Designing a nanobody against a tetratricopeptide repeat protein

Our target is a tetratricopeptide repeat protein from Saprospiraceae: MTRKETLIKMLDEDPKDSFLMYALGKEFEREGDDPEALIWFEKLIQLNPNYTGVYYHLASLHMRQENIDEARLVLNQGIEICTQEQAHHDLAELKGLLMNLDIE

Our starting binder is this nanobody, numbered sequentially like the target: EVQLVESGGGLVQPGGSLRLSCAASGFDAELHPIAWFRQAPGKEREGVSGIFSFFDITYYADSVKGRFTISSDNAKNTVYLQMNSLRPEDTAVYYCARGKGYSIGSLDESDYAYWGKGTLVTVSS

Predicted starting complex, target first:
Amino acid sequence: MTRKETLIKMLDEDPKDSFLMYALGKEFEREGDDPEALIWFEKLIQLNPNYTGVYYHLASLHMRQENIDEARLVLNQGIEICTQEQAHHDLAELKGLLMNLDIE
Amino acid sequence: EVQLVESGGGLVQPGGSLRLSCAASGFDAELHPIAWFRQAPGKEREGVSGIFSFFDITYYADSVKGRFTISSDNAKNTVYLQMNSLRPEDTAVYYCARGKGYSIGSLDESDYAYWGKGTLVTVSS
């Protein structure tokens, strides 16, 4: 059984687990399936918006896809959440990405 | 049936070492969070260390970092806790437990559902 198939089976048992959704999205991204990775990261944020670790990856995906407006929206949302949750490391990373977008 | 059986407890002098084993049956220990908890007399049960082998994740309570090492042998479906530089305050009944779900890095007792009967570790002169 592949790593992706194992993650899917774990999610069948715990469908709302934030880390499993994150891990599955990352697995699709590693395989180069950016559309499916986006679906899972979007689902994760919709169900668990306080999962601060996902915003960097979702924004990076949008940037790679040249969806700059969407990347900016995700970064601003992530900065708000990370500030509320006092997630200082994630917050610093998101601010760095947003600064890069503003230079371009 | 999900079962966890601890072994390896005993009496040891301060500064000594013990290795605890948690033999799992009825499930694949690689695919679930497994953690060690301990309960000293008159105290609440507290988390010690956990492992999620599928993700290569290990985690430790601050009180045991640098002294205890959690590991697994997936071929034997067994998780180990190597305890070095033992102190009298490490005296407790040690339990291993499997997570209710797939929570990462949790040493909160409420995230675990399947418990062994425990093994006693006594650190004394």

Every structure and binding effect here is computed rather than measured.

1. We begin by changing binder Phe54 to Tyr, in CDR2. The predicted outcome is a loss of binding. Phenylalanine rests against target Arg3, Thr6, Leu7 and Met10, and its backbone hydrogen-bonds to Arg3. Tyrosine gives up that bond along with Leu7 and Met10, so its hydroxyl may fit poorly on this partly nonpolar helical surface. We keep Phe54.

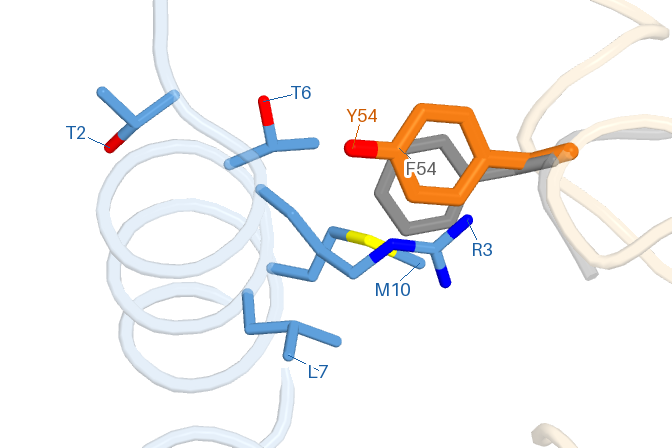
Binder Phe54 to Tyr, old side chain gray and new orange, with target Arg3, Thr6, Leu7 and Met10 in blue. The close-ups each come from a single predicted structure, whose polar contacts are dashed; some don't hold up in repeat predictions, and the text doesn't count them.

2. Next come binder Phe52 to Leu in CDR2 and Ile104 to Glu in CDR3. Predicted binding improves. Position 52 trades target Met10 for Phe19, which position 104 continues to touch. Binder Tyr102 loses its hydrogen bond to target Glu13 but gains contact with Asp17 and Phe19. Closer packing around Phe19 may be the benefit, though we cannot credit either substitution alone. Both carry forward.

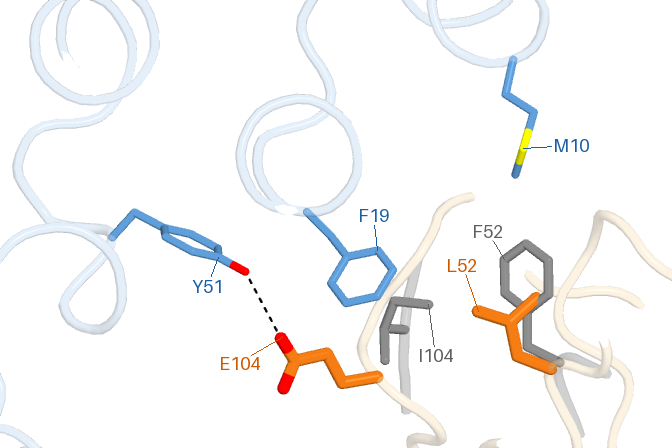
Binder Phe52 to Leu and Ile104 to Glu, with target Met10, Phe19 and Tyr51.

3. Now take binder Ala29 to Phe in CDR1 with Tyr102 to Gln in CDR3: the pair seems to hurt predicted binding badly. Ala29 has no lasting contact, whereas Tyr102 lies against target Met10, Asp17, Phe19 and Leu20. The candidate cannot be placed reliably, so its contacts are unknown, and we keep neither substitution.

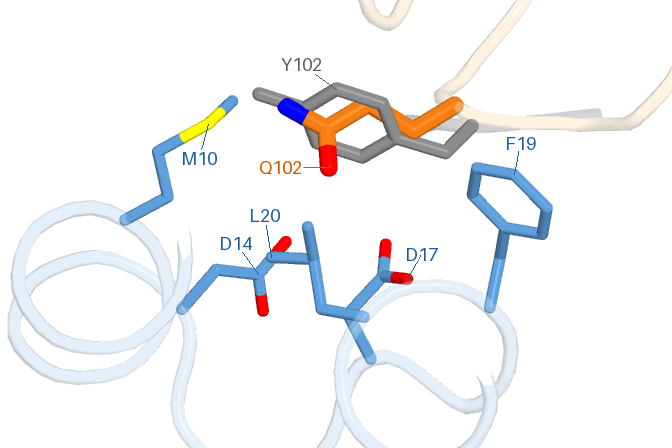
Binder Tyr102 to Gln, with target Met10, Asp17, Phe19 and Leu20.

4. The candidate with binder Phe54 to Leu and, in CDR3, Gly101 to Glu is expected to bind less tightly than the best design so far. Leu54 holds target Arg3 but loses Thr6, Leu7 and Met10, and binder Phe55 exchanges Met10 for Arg3. Gly101 grazes target Asp14 and Asp17; glutamate, perhaps repelled by them, finds no stable partner. A new salt bridge from binder Glu104 to target Lys26 apparently cannot compensate. We drop both.

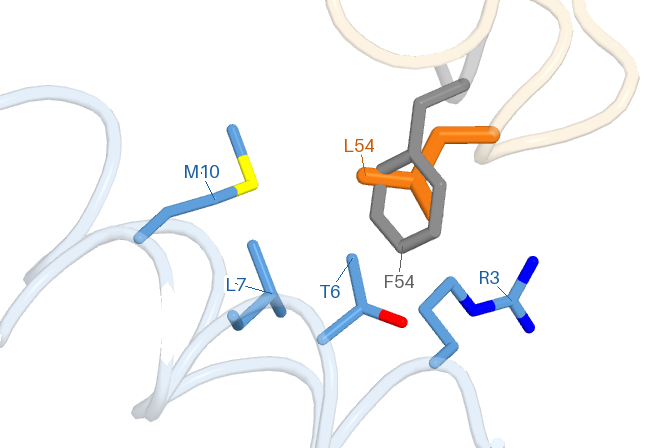
Binder Phe54 to Leu, with target Arg3, Thr6, Leu7 and Met10.

5. With binder Leu52 to His and Tyr102 to Arg applied, modelled binding is reduced. His52 leaves target Phe19 and just brushes Met10. Arg102 keeps Met10 and forms a salt bridge with target Glu13, while binder Ser103 gains a hydrogen bond to target Asp17. These polar gains may not repay the loss of tyrosine's packing against Asp17, Phe19 and Leu20. We set the pair aside.

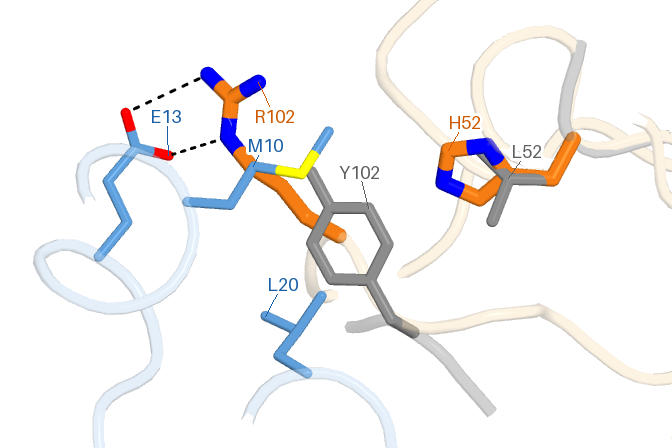
Binder Leu52 to His and Tyr102 to Arg, the old binder overlaid on the new pose, with target Met10, Glu13 and Leu20.

6. It would seem that binder Gly101 to Thr leaves predicted affinity lower. Glycine skims target Asp14 and Asp17, and threonine only Asp17, a difference that hardly explains the result. Perhaps the loop needs glycine's backbone freedom. Gly101 stays.

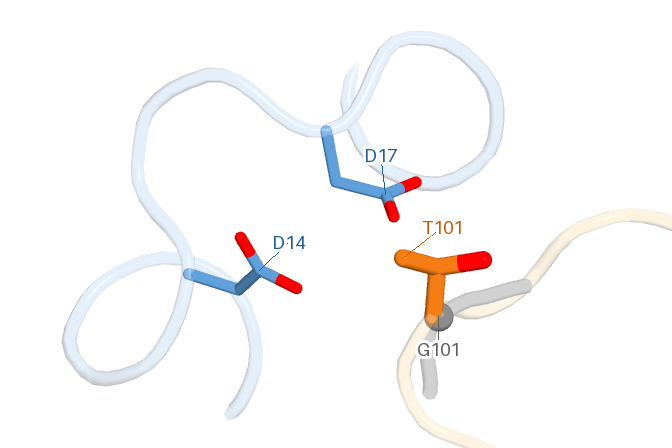
Binder Gly101 to Thr, with target Asp14 and Asp17.

7. The predicted outcome of binder Tyr102 to Gln on its own is a large loss of binding. The ring that covers target Met10, Asp17, Phe19 and Leu20 is gone, and no dependable complex emerges. We can infer that the best design so far leans on that packing, and that candidate 3 could have fallen even without its substitution at 29. We keep the tyrosine.

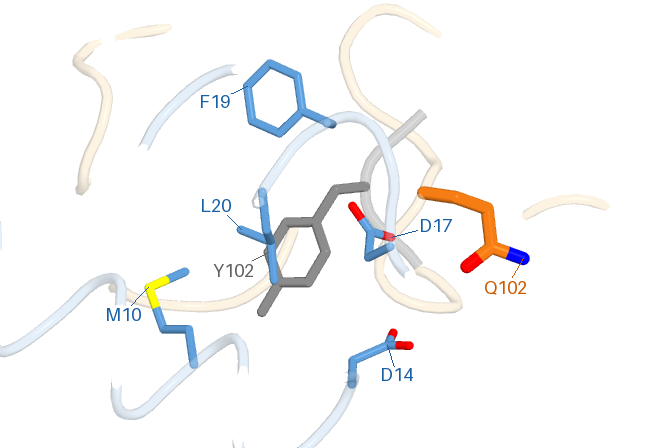
Binder Tyr102 to Gln, overlaid on the earlier pose, with target Met10, Asp17, Phe19 and Leu20.

8. With binder Phe54 to Tyr and Tyr102 to Lys, computed binding worsens sharply. Both original rings touch target Met10, and with both replaced the binder's position is uncertain. Tyr54 is already unfavorable in candidate 1, so we cannot tell how much the lysine costs. Neither goes forward.

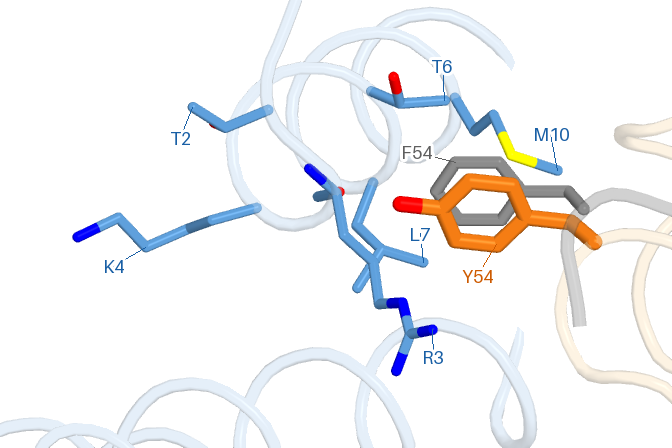
Binder Phe54 to Tyr, with target Arg3, Thr6, Leu7 and Met10.

9. Consider binder Phe54 to Trp with Tyr102 to Phe: this appears to hurt predicted binding severely. The original pair spans the target from Arg3 to Leu20, while the new pair yields no trustworthy arrangement. Aromatic character alone seems insufficient, whether the trouble is tryptophan's bulk, the missing hydroxyl or both. We discard the pair.

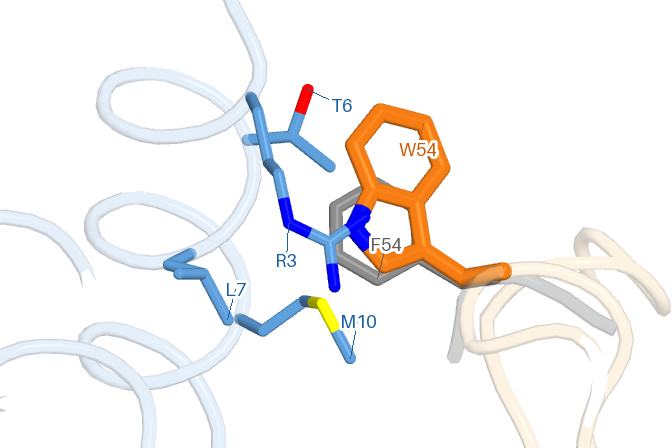
Binder Phe54 to Trp, overlaid on the earlier pose, with target Arg3, Thr6, Leu7 and Met10.

10. The candidate with binder Leu31 to Phe, in CDR1, and Phe54 to Met is predicted to bind less tightly than the best design so far. Phe31 adds target Arg3 and Leu7 to leucine's Thr6 and Met10, while Met54 retains only Arg3 and picks up Phe19. The binder shifts: its Glu30 forms a salt bridge with Arg3, and its Phe55 leaves target Leu7 and Met10 for Tyr22 and Lys26. A ring at 31 apparently cannot stand in for one at 54, and we keep neither change.

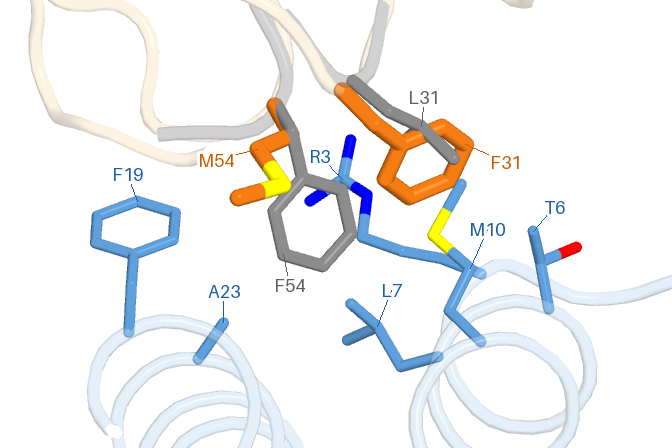
Binder Leu31 to Phe and Phe54 to Met, the old binder overlaid on the new pose, with target Arg3, Thr6, Leu7, Met10 and Phe19.

11. With binder Phe54 to Thr applied, expected binding is greatly reduced. There is no reliable complex to inspect, but small, polar threonine probably cannot cover target Arg3, Thr6, Leu7 and Met10 as a phenyl ring does. Phe54 stays.

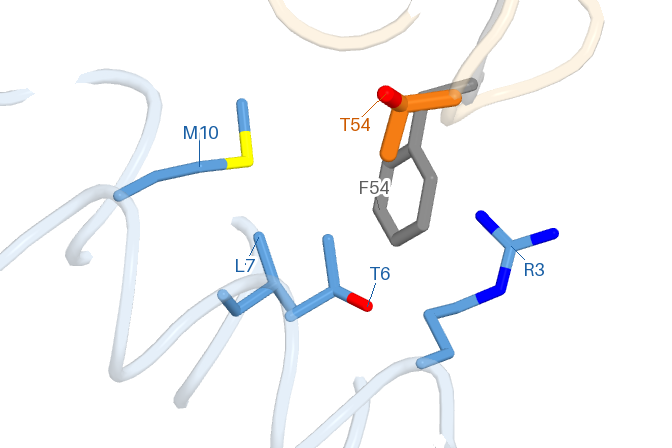
Binder Phe54 to Thr, with target Arg3, Thr6, Leu7 and Met10.

12. Binder Phe54 to Asp with Glu104 to Ser would seem to leave computed affinity far lower. Aspartate could in principle pair with target Arg3, but it brings charge where the ring meets nonpolar Leu7 and Met10. Serine offers less surface to target Phe19 than glutamate does. With the binder's placement unresolved, both explanations are guesses. We reject the pair.

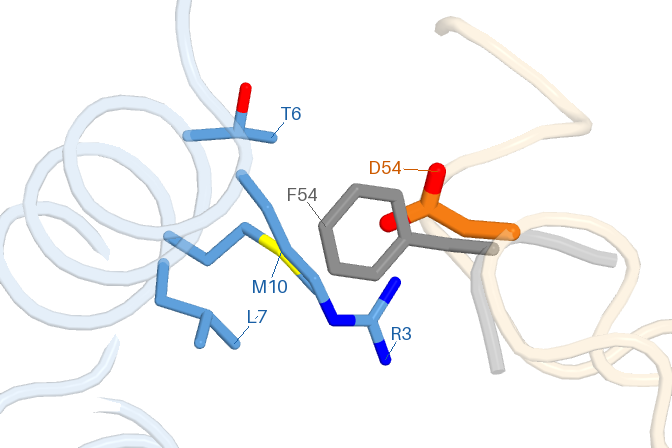
Binder Phe54 to Asp, overlaid on the earlier pose, with target Arg3, Thr6, Leu7 and Met10.

13. For binder Ile57 to Val, in CDR2, with Tyr102 to Val, the predicted outcome is a large loss of binding. Position 57 loses its light touch on target Phe19, and the binder moves. Val102 keeps target Phe19 and Leu20 and makes a backbone hydrogen bond to Asp17, but loses Met10. The shorter side chains may lack reach. Neither is kept.

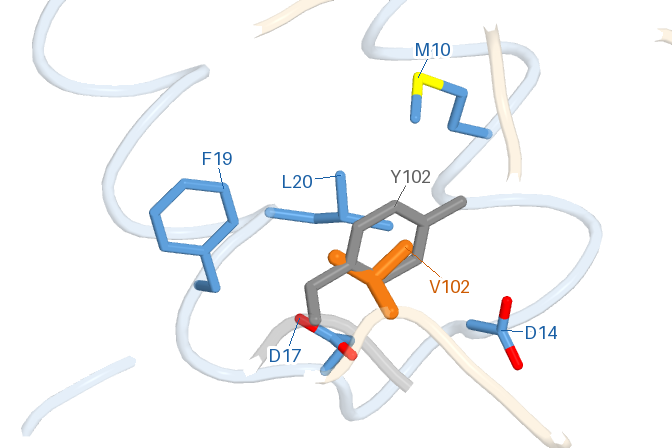
Binder Tyr102 to Val, with target Met10, Asp17, Phe19 and Leu20.

14. With binder Leu31 to Met, modelled binding worsens greatly. Leucine sits against target Thr6 and Met10; with methionine, we get no credible placement. Both are hydrophobic, so leucine's compact, branched shape may be what matters. Leu31 stays.

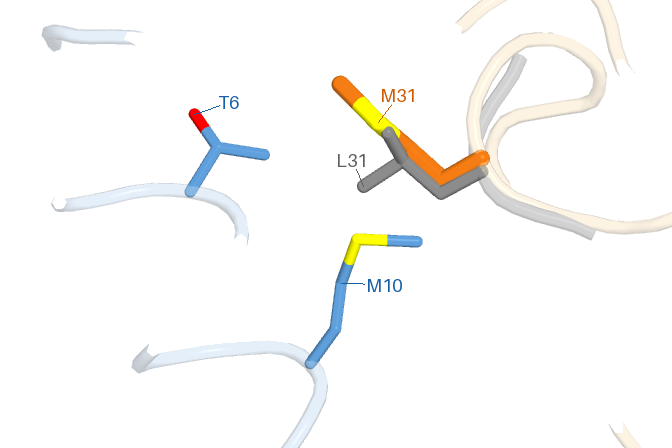
Binder Leu31 to Met, with target Thr6 and Met10.

15. A quick look at binder Glu104 to Gly: it seems to hurt predicted binding. Glutamate leans on target Phe19, presumably through its methylene groups, whereas glycine scarcely reaches it. Binder Tyr102 leaves target Asp17 and Phe19 to hydrogen-bond with Glu13, binder Ser103 bonds to Asp17, and binder Phe54 loses target Met10. Lost packing may again outweigh new polar bonds. We keep Glu104.

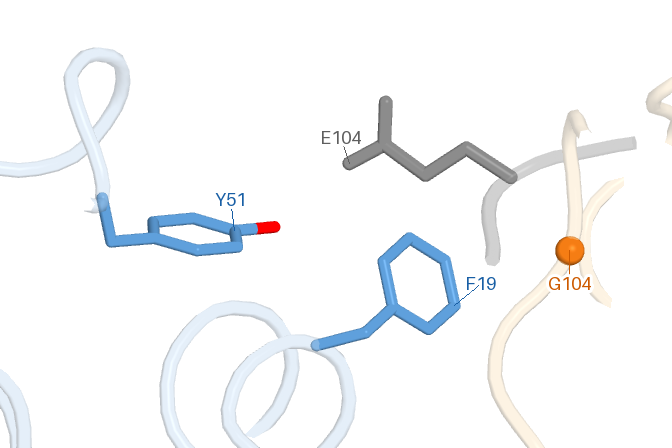
Binder Glu104 to Gly, with target Phe19 and Tyr51.

16. The candidate with binder Leu52 to His and Tyr102 to Gln is expected to bind more tightly than the best design so far. His52 gives up target Phe19 for a faint touch on Met10, Gln102 retains only Met10, and binder Ser103 hydrogen-bonds to target Asp17. Compare candidate 7: the same glutamine fares very poorly with Leu52, so histidine changes what position 102 can accept. Candidate 5 adds that, with His52, glutamine outdoes arginine. The contacts do not explain this coupling, since the Ser103 bond also appears in candidates 5 and 15. Both substitutions carry forward.

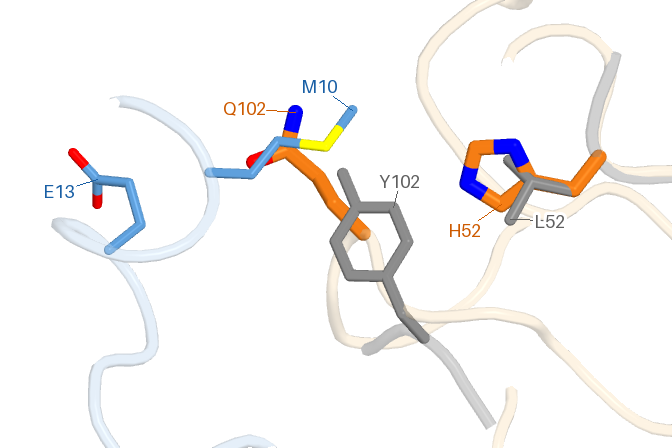
Binder Leu52 to His and Tyr102 to Gln, the old binder overlaid on the new pose, with target Met10 and Glu13.

17. It would seem that binder Ile57 to Leu leaves predicted affinity higher. Either side chain only grazes target Phe19, so the contacts offer no explanation. Moving the branch point away from the backbone may help CDR2 settle. We keep Leu57.

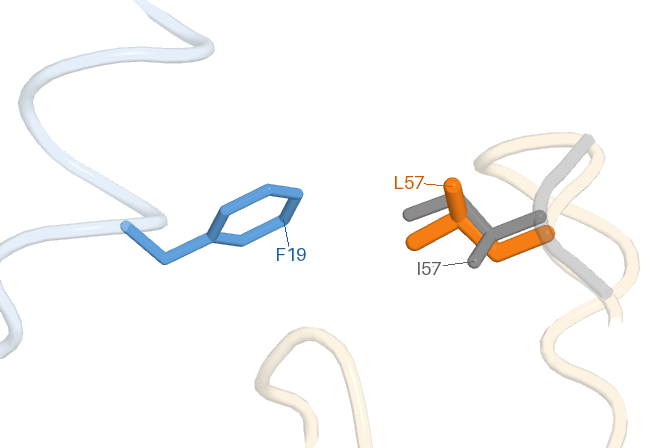
Binder Ile57 to Leu, with target Phe19.

Candidate 17 is the best overall, with a confidently modelled interface and far better predicted binding than the starting design. It carries Phe52 to His, Ile57 to Leu, Tyr102 to Gln and Ile104 to Glu.

Here is its sequence: EVQLVESGGGLVQPGGSLRLSCAASGFDAELHPIAWFRQAPGKEREGVSGIHSFFDLTYYADSVKGRFTISSDNAKNTVYLQMNSLRPEDTAVYYCARGKGQSEGSLDESDYAYWGKGTLVTVSS

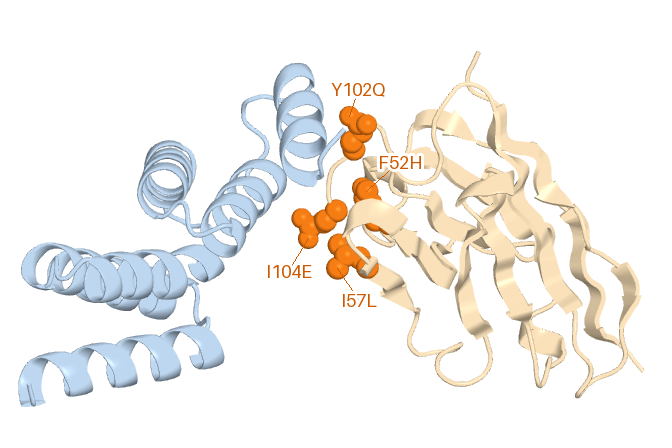
The final complex, target pale blue and binder pale orange, with side chains that differ from the start as orange spheres.

So what does this target want? The predictions favor hydrophobic cover for its helical surface around Leu7, Met10 and Phe19. Binder Phe54 spans target Arg3, Thr6, Leu7 and Met10, with a backbone hydrogen bond to Arg3, and every candidate replacing it fares worse. Binder Phe55, never varied, covers target Leu7, Met10, Phe19, Leu20 and Ala23, while a branched leucine at binder position 31 adds to the packing on Met10.

Around that core, the predictions favor a binder with flexible Gly101, Leu57, Ser103 bonding to target Asp17, and a side chain at 104 long enough to meet target Phe19, as glutamate is. Binder positions 52 and 102 are best chosen together: tyrosine does best among the candidates with Leu52, but His52 with neutral, polar Gln102 does better still. The predictions argue against disturbing binder Phe54 or Leu31, adding a side chain at 101, or accepting a new salt bridge at the cost of the core packing.